# Mutating an antibody Fv against a Maribacter DUF7668 domain-containing protein

Target, the DUF7668 domain-containing protein from Maribacter: MIDNDMHQLAYNLNNELLDYINHRNLNKLNSNYGITSAMFEEIEEVINDVGVDLKKVGLKIKGGKLLDIWEFDELNGYGVEVDLITINGERTDLTLITELDKVGEGYKLEYRQLGVM

Starting Fv, with heavy chain (HC) and light chain (LC) each numbered sequentially: VH: QVQLVQSGAEVKKPGASVKVSCKASGYRFTRYAISWVRQAPGQGIEWMGWISQSDGETNYAQKVQGRVTMTTDRSTSTAYMDLRSLRSDDTAVYYCARSFPFGGDRFPGLFSMDVWGQGTTVTVSS VL: DVVMTQSPLSLPVTLGQPASISCRSSQSLYNPKRGGRLNWFQQRPGQSPRRLIYKTDKQLSGVPDRFSGSGSGTDFTLKISRVEAEDVGFYYCMQGVQEPVTFGGGTKVEIK

Predicted complex (target, then binder):
Amino acid sequence: MIDNDMHQLAYNLNNELLDYINHRNLNKLNSNYGITSAMFEEIEEVINDVGVDLKKVGLKIKGGKLLDIWEFDELNGYGVEVDLITINGERTDLTLITELDKVGEGYKLEYRQLGVM
Amino acid sequence: QVQLVQSGAEVKKPGASVKVSCKASGYRFTRYAISWVRQAPGQGIEWMGWISQSDGETNYAQKVQGRVTMTTDRSTSTAYMDLRSLRSDDTAVYYCARSFPFGGDRFPGLFSMDVWGQGTTVTVSS
Amino acid sequence: DVVMTQSPLSLPVTLGQPASISCRSSQSLYNPKRGGRLNWFQQRPGQSPRRLIYKTDKQLSGVPDRFSGSGSGTDFTLKISRVEAEDVGFYYCMQGVQEPVTFGGGTKVEIK
Repeated sequence: MIDNDMHQLAYNLNNELLDYINHRNLNKLNSNYGITSAMFEEIEEVINDVGVDLKKVGLKIKGGKLLDIWEFDELNGYGVEVDLITINGERTDLTLITELDKVGEGYKLEYRQLGVM
Repeated sequence: QVQLVQSGAEVKKPGASVKVSCKASGYRFTRYAISWVRQAPGQGIEWMGWISQSDGETNYAQKVQGRVTMTTDRSTSTAYMDLRSLRSDDTAVYYCARSFPFGGDRFPGLFSMDVWGQGTTVTVSS
Repeated sequence: DVVMTQSPLSLPVTLGQPASISCRSSQSLYNPKRGGRLNWFQQRPGQSPRRLIYKTDKQLSGVPDRFSGSGSGTDFTLKISRVEAEDVGFYYCMQGVQEPVTFGGGTKVEIK
């Protein structure tokens, strides 16, 4: 069972990551999430494969708070799956997959994959 | 439009081989895997395995291991399934389906099979 | 192997009325690294299967809102809120949590 604080943290960080993706903020993608320009090219290709042109329309979390979250067996973090739609409300079938890893007394969001589940 | 178009129906005798093709269009072929399944007349769906289009890695269901070879041709965006030593109980409609390789697990694409080919009927009779 | 058992095998329904299809797995479909992975497929007469629902309750794009999924653990349900003529065909659940991937035996939906 995941408490409300953990859900809110996951939502806020995934929303920040999406904002950087939408605006092609390569500096923040790299510094905050370890996403290189090569990794971002792959992200753009996956988005394009489902018929979304990221240069024309951005992505957002479906329903505003629709996250699938579960704690790892080792109790050292959480897996997060985020369903995406376009900012215009169109369904994409994309899922953003991230992890919240425990680092010291806090958590760090790690990008894992963007794809069609 | 994402499409998988399969080769036409085949009639084979026991002991022969069949090779079914699955041509992909409308997406980045090398980013996905192709799963193969079959459906015998009046029966449910049986998974046969998958092949990664990026590097040709395969994973076969144990029931057909030793008799099946799955291959890919990246230049034509086409996957192939070759089934050998055919028996009458191999009579089925064979489908290819696109699968996204998720998470790096042994079966990363098992959850997606989101786009299917139209099917290829293979009839094995004496 | 995880055995997927569907019921009913045949489901005659009246147009405009709801329909409900059950799927039970022989083992829990919860995976700590991936969550639950129960899919529903539709196969219309003479056509290839089409995925309707993934991860138990999530609709694919292009799937009408009348289709919904629910369940957890070993018990899952596909519901059609108002059956239309185009909904005739077979419906299959599928688990992709454990090797090998296995499908339910199917449920035939037909208009009575």

All structures and binding outcomes here came from prediction, and none was measured.

## Step 1: HC F102S + LC R34K

HC F102S + LC R34K left predicted binding essentially unchanged, so the starting design remained the template. In CDR-H3, HC F102 had packed against target I97, whereas serine only grazed target Q113. In CDR-L1, lysine settled against target W70, which the arginine had hardly reached. New contacts elsewhere, including a salt bridge from HC R106 to target D101, brought no net advantage.

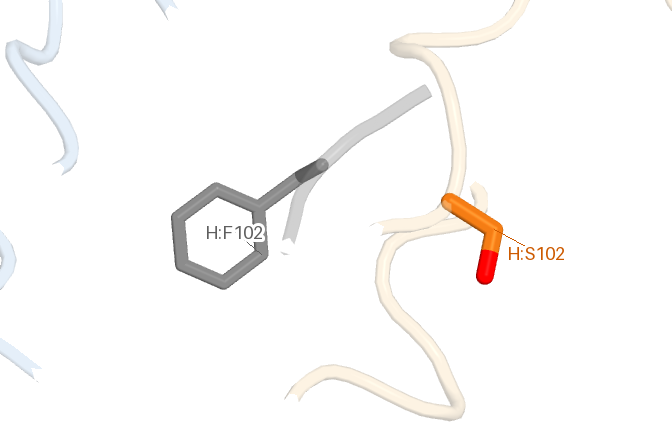
HC F102S, with the old binder laid onto the new pose and no target residue near enough to draw; close-ups show old side chains in gray, new ones in orange and target residues in blue. Only one of the repeated predictions is pictured each time, with dashes for its possible hydrogen bonds; some don't hold up in repeat predictions, and the text doesn't count them.

## Step 2: LC S61D

LC S61D underperformed in silico and was dropped. The CDR-L2 serine had hydrogen-bonded to target D93 through both backbone and side chain. The mutant could not be placed reliably on the target, so its contacts were unknown. Repulsion between the new aspartate and target D93 was a plausible cause.

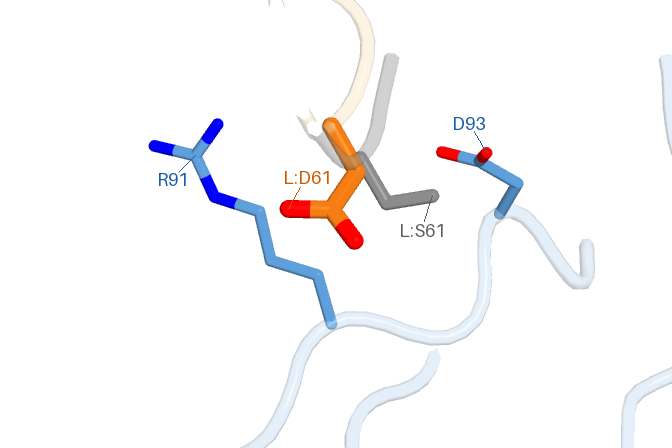
LC S61D with target R91 and D93.

## Step 3: LC G35P

LC G35P came out ahead in the prediction and became the template. The CDR-L1 glycine had made no consistent contact, while proline rested against target strand residues D68 and W70. Elsewhere, HC F107 reached target G79 and HC R106 paired with target D101, although HC D105 approached the like-charged target E74. Replacing a flexible glycine may have steadied the loop, apart from any benefit of the added packing.

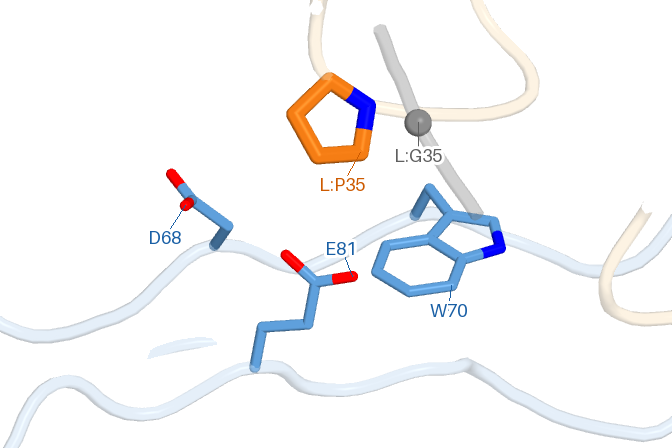
LC G35P with target D68, W70 and E81.

## Step 4: LC R37Y

Predicted binding improved with LC R37Y, which was carried forward. The CDR-L1 arginine had formed a salt bridge with target E81. Tyrosine hydrogen-bonded to that glutamate and also packed against it and target M117, suggesting that a ring with a polar tip suited this mixed surface better than a charge.

CDR-H3 contacts shifted too. HC F102 gained packing on target G115 and V116, HC F100 lost it on target I97 and M117, and HC D105 no longer sat close to target E74.

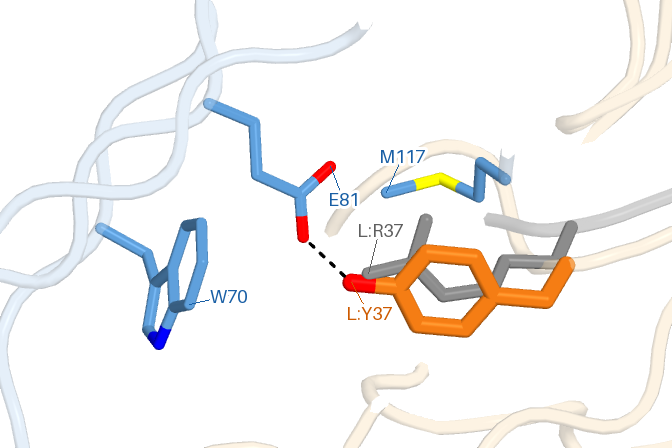
LC R37Y with target W70, E81 and M117.

## Step 5: LC K58T

LC K58T was computed to be unfavorable and was not kept. The CDR-L2 lysine had lain against target D83 and formed a salt bridge with it. The short, neutral threonine only brushed target K62, K65 and D83. LC K55 took up a bridge to target D83 but lost its packing on target M117, which apparently did not make up for the missing lysine.

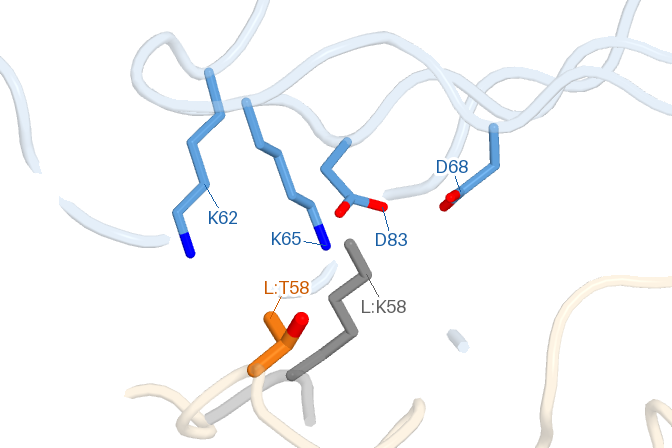
LC K58T with target K62, K65, D68 and D83.

## Step 6: HC R31T + LC L60A

HC R31T + LC L60A outperformed the template in silico, and both mutations were retained. In CDR-H1, HC R31 had packed and formed a salt bridge with target helix residue E45, whereas threonine sat against neighboring V46. In CDR-L2, alanine preserved the backbone hydrogen bond to target R91 but lost the leucine's packing on target D93.

HC R28 gained a salt bridge to target E42, and HC Y32 a hydrogen bond to the backbone of target V116, while HC F102 left target G115, V116 and M117. Smaller side chains may have let the loops seat better, but neither mutation could be credited alone.

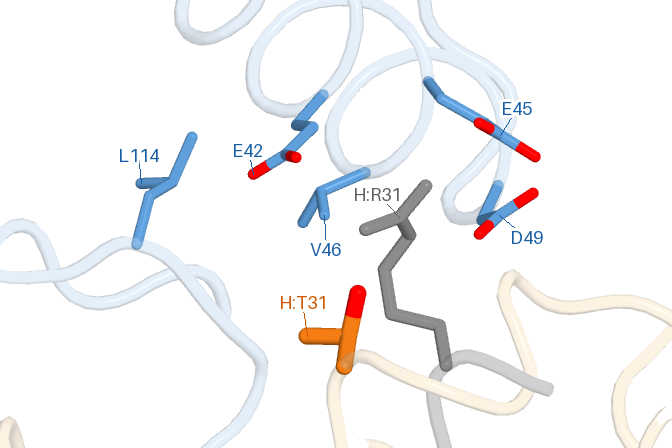
HC R31T with target E42, E45, V46, D49 and L114.

## Step 7: HC Y27F

HC Y27F made little difference to predicted binding, and the template stood. Both rings packed against target D49 from CDR-H1, so the hydroxyl seemed dispensable. Nearby, HC Y32 traded its hydrogen bond to the target V116 backbone for one to target D49.

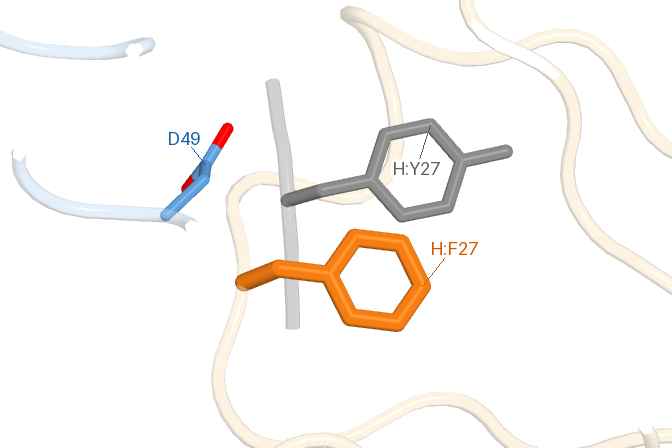
HC Y27F with target D49.

## Step 8: HC F100Y

HC F100Y came out behind in the prediction and was discarded. At this CDR-H3 position, both rings packed against target I97, Q113, G115, V116 and M117, so the local contacts did not explain the result. The hydroxyl may have been costly to bury on this largely nonpolar patch without a hydrogen-bond partner. LC Q59 also lost its backbone hydrogen bond to target R91.

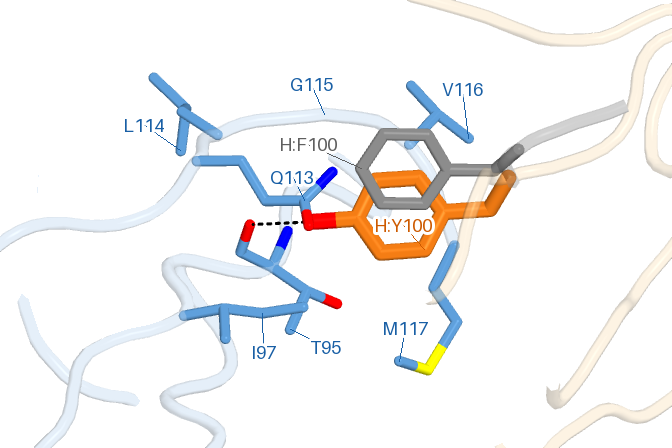
HC F100Y with target T95, I97, Q113, L114, G115, V116 and M117.

## Step 9: HC R28W

Predicted binding was reduced by HC R28W, so the template kept its arginine. Tryptophan preserved this CDR-H1 position's packing on target E42 and E45 and its backbone hydrogen bond to target D49. The salt bridges to the glutamates disappeared with no polar contact in exchange, which probably left a bulky, mostly nonpolar ring poorly matched to the acidic helix.

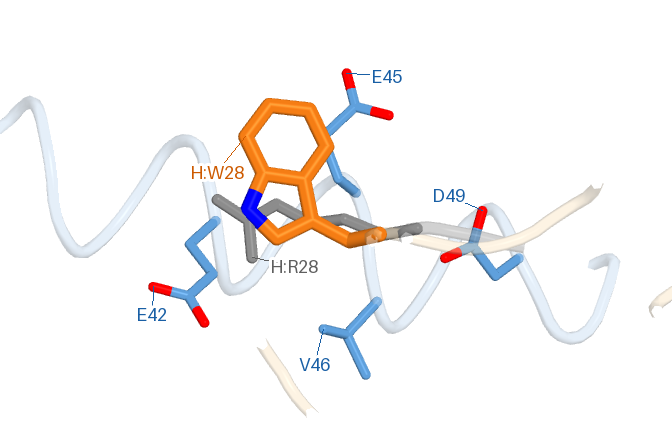
HC R28W with target E42, E45, V46 and D49.

## Step 10: HC F102L + LC P35K

HC F102L + LC P35K came out level in the prediction and was not adopted. Leucine packed against target I97, where the template's phenylalanine had only skimmed target Q113. Lysine gave up the proline's packing on target D68 and W70, retaining just a faint contact with D68. The changes may have offset each other, or the proline's packing may have mattered little.

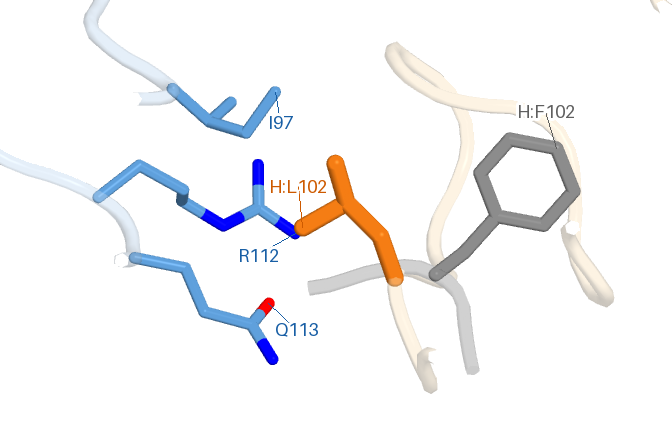
HC F102L with target I97, R112 and Q113.

## Step 11: HC R28H

With HC R28H, predicted binding was about the same, and arginine stayed in the template. Histidine lost the salt bridges to target E42 and E45, but packed against target E45 and D49 and added a side-chain hydrogen bond to D49 alongside the backbone one. Taken with the tryptophan result, this suggested that the position needed a polar interaction with the helix, though not necessarily a salt bridge.

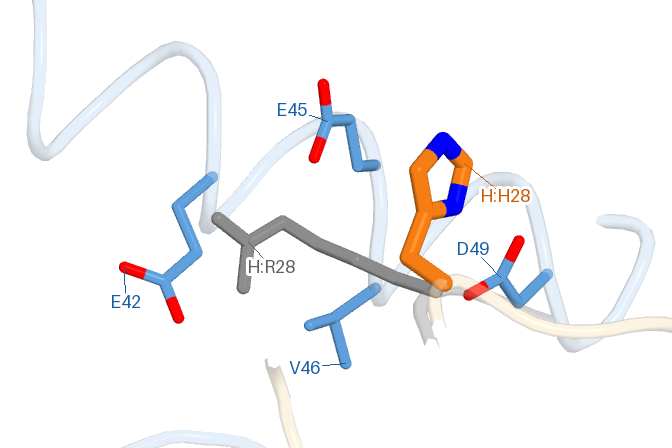
HC R28H with target E42, E45, V46 and D49.

## Step 12: HC Y32M

HC Y32M fell far behind in the prediction and was rejected. The CDR-H1 tyrosine had packed against target V116 and hydrogen-bonded to its backbone. Methionine did neither and scarcely reached target D49, while HC R28 lost its hold on target E42. A flexible chain seemed unable to replace the ring as a support for this part of the interface.

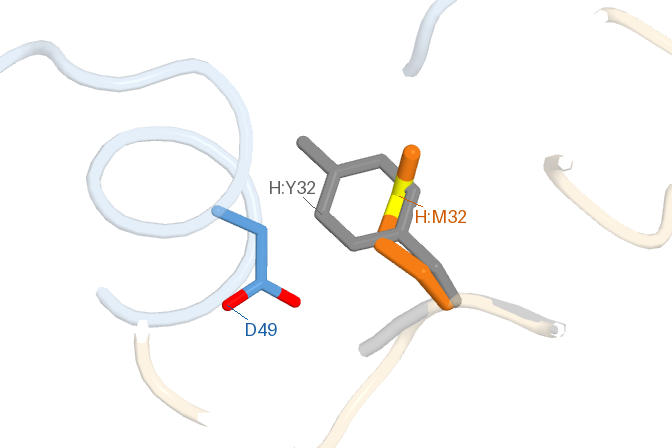
HC Y32M with target D49, the old binder laid onto the new pose.

## Step 13: HC Y27Q + HC D114H

HC Y27Q + HC D114H underperformed in silico, and neither mutation was kept. Glutamine lost the tyrosine's packing on target D49, while the CDR-H3 histidine lay against target V116 as the aspartate had. HC R28 lost its contacts with target E42 and its backbone bond to target D49, although HC R98 gained a salt bridge to D49. Removing the ring may have loosened CDR-H1, but the histidine's share could not be separated.

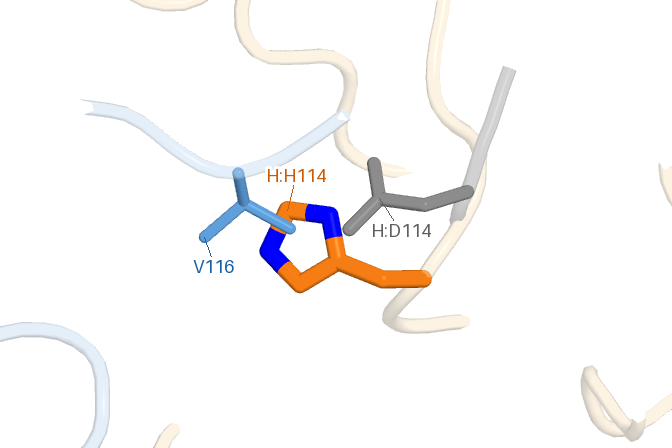
HC D114H with target V116.

## Step 14: HC F100H

HC F100H was computed to be unfavorable, leaving the template as it was. Histidine still packed against target G115, V116 and M117 but no longer against I97 or Q113. HC T31 also left target V46, and LC Q59 lost its bond to target R91. As with tyrosine, a more polar ring appeared ill suited to this patch.

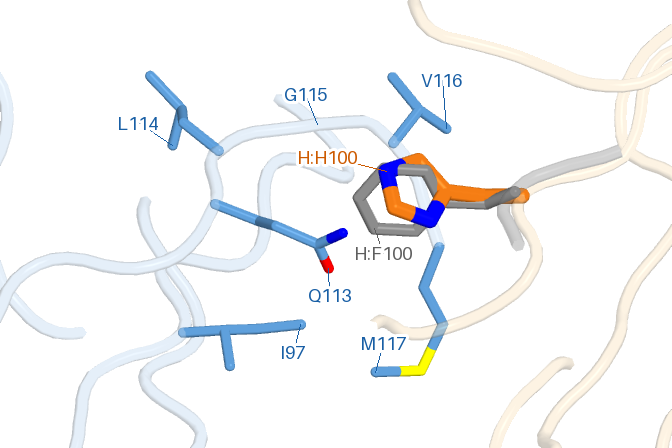
HC F100H with target I97, Q113, L114, G115, V116 and M117.

## Step 15: HC T31D

HC T31D sharply reduced predicted binding and was set aside. Threonine had packed against target V46, which aspartate hardly contacted. A carboxylate beside this valine, on a helix already carrying E42, E45 and D49, probably suffered both repulsion and poor solvation. Farther away, LC P35 lost contact with target W70, and a new salt bridge from LC D65 to target R91 did not rescue the design.

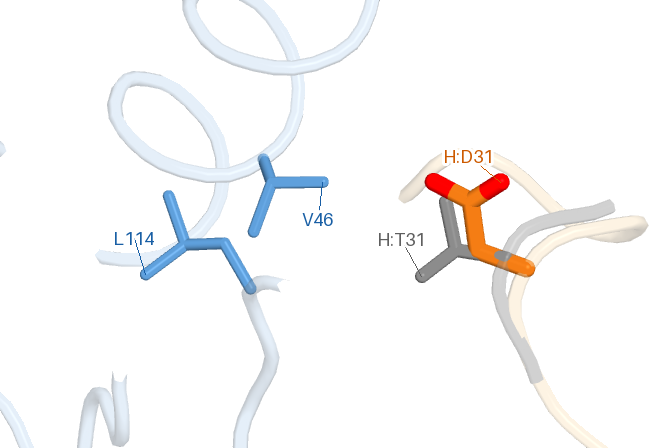
HC T31D with target V46 and L114.

## Step 16: HC Y32F

HC Y32F was roughly neutral in silico, so tyrosine was retained. Phenylalanine could not hydrogen-bond to the target V116 backbone, but it still packed against V116 and also reached target D49. HC T31 shifted from target V46 to D49. Set against the methionine result, this suggested that the ring mattered more than its hydroxyl.

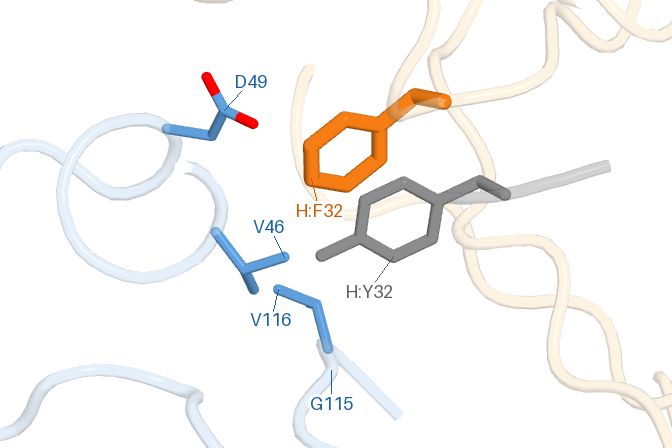
HC Y32F with target V46, D49, G115 and V116.

## Step 17: HC F100L

HC F100L came out ahead in the prediction and became the template. Leucine kept the packing on target Q113, G115, V116 and M117 and gave up that on I97, so the contacts alone did not explain the gain. Since tyrosine and histidine had both fared worse, a compact, fully nonpolar side chain may simply have fitted best.

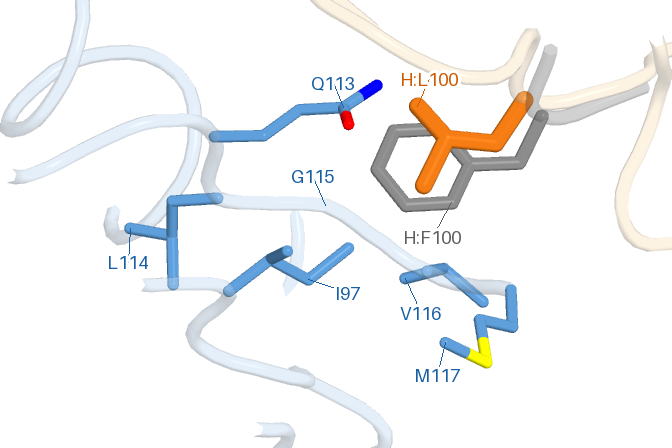
HC F100L with target I97, Q113, L114, G115, V116 and M117.

## The best design and what the target favored

The best design carried HC R31T + HC F100L + LC G35P + LC R37Y + LC L60A. It came out far ahead of the starting Fv in the prediction, with a confidently modelled interface.

Its sequence was: VH: QVQLVQSGAEVKKPGASVKVSCKASGYRFTTYAISWVRQAPGQGIEWMGWISQSDGETNYAQKVQGRVTMTTDRSTSTAYMDLRSLRSDDTAVYYCARSLPFGGDRFPGLFSMDVWGQGTTVTVSS VL: DVVMTQSPLSLPVTLGQPASISCRSSQSLYNPKRPGYLNWFQQRPGQSPRRLIYKTDKQASGVPDRFSGSGSGTDFTLKISRVEAEDVGFYYCMQGVQEPVTFGGGTKVEIK

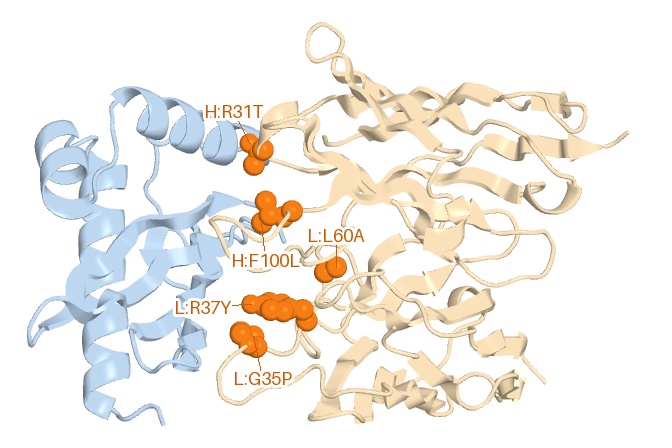
The whole final complex, with the target in pale blue, the binder in pale orange and side chains that differ from the start as orange spheres.

The predictions favored nonpolar packing over the target stretch from Q113 to M117. Leucine suited HC position 100, and an aromatic ring at HC position 32 covered target V116. At LC position 37, tyrosine both hydrogen-bonded to target E81 and packed against M117. HC F111 and LC Y54 also met target M117, but were never varied.

Around that patch, the predictions favored basic or hydrogen-bonding partners for the target's acidic residues. Arginine or histidine served at HC position 28 against the helix, flanked by an aromatic ring at position 27 and a small, neutral threonine at position 31. Lysine was preferred to threonine at LC position 58, opposite target D83, and the unvaried LC K55 paired with target D68 and E81. Proline was preferred to glycine at LC position 35, although it had no steady target contact in the final model.

The predictions disfavored aspartate near the target's own acids, at HC position 31 and LC position 61. They also disfavored more polar rings at HC position 100, tryptophan at HC position 28 and, strongly, replacing the ring at HC position 32 with methionine.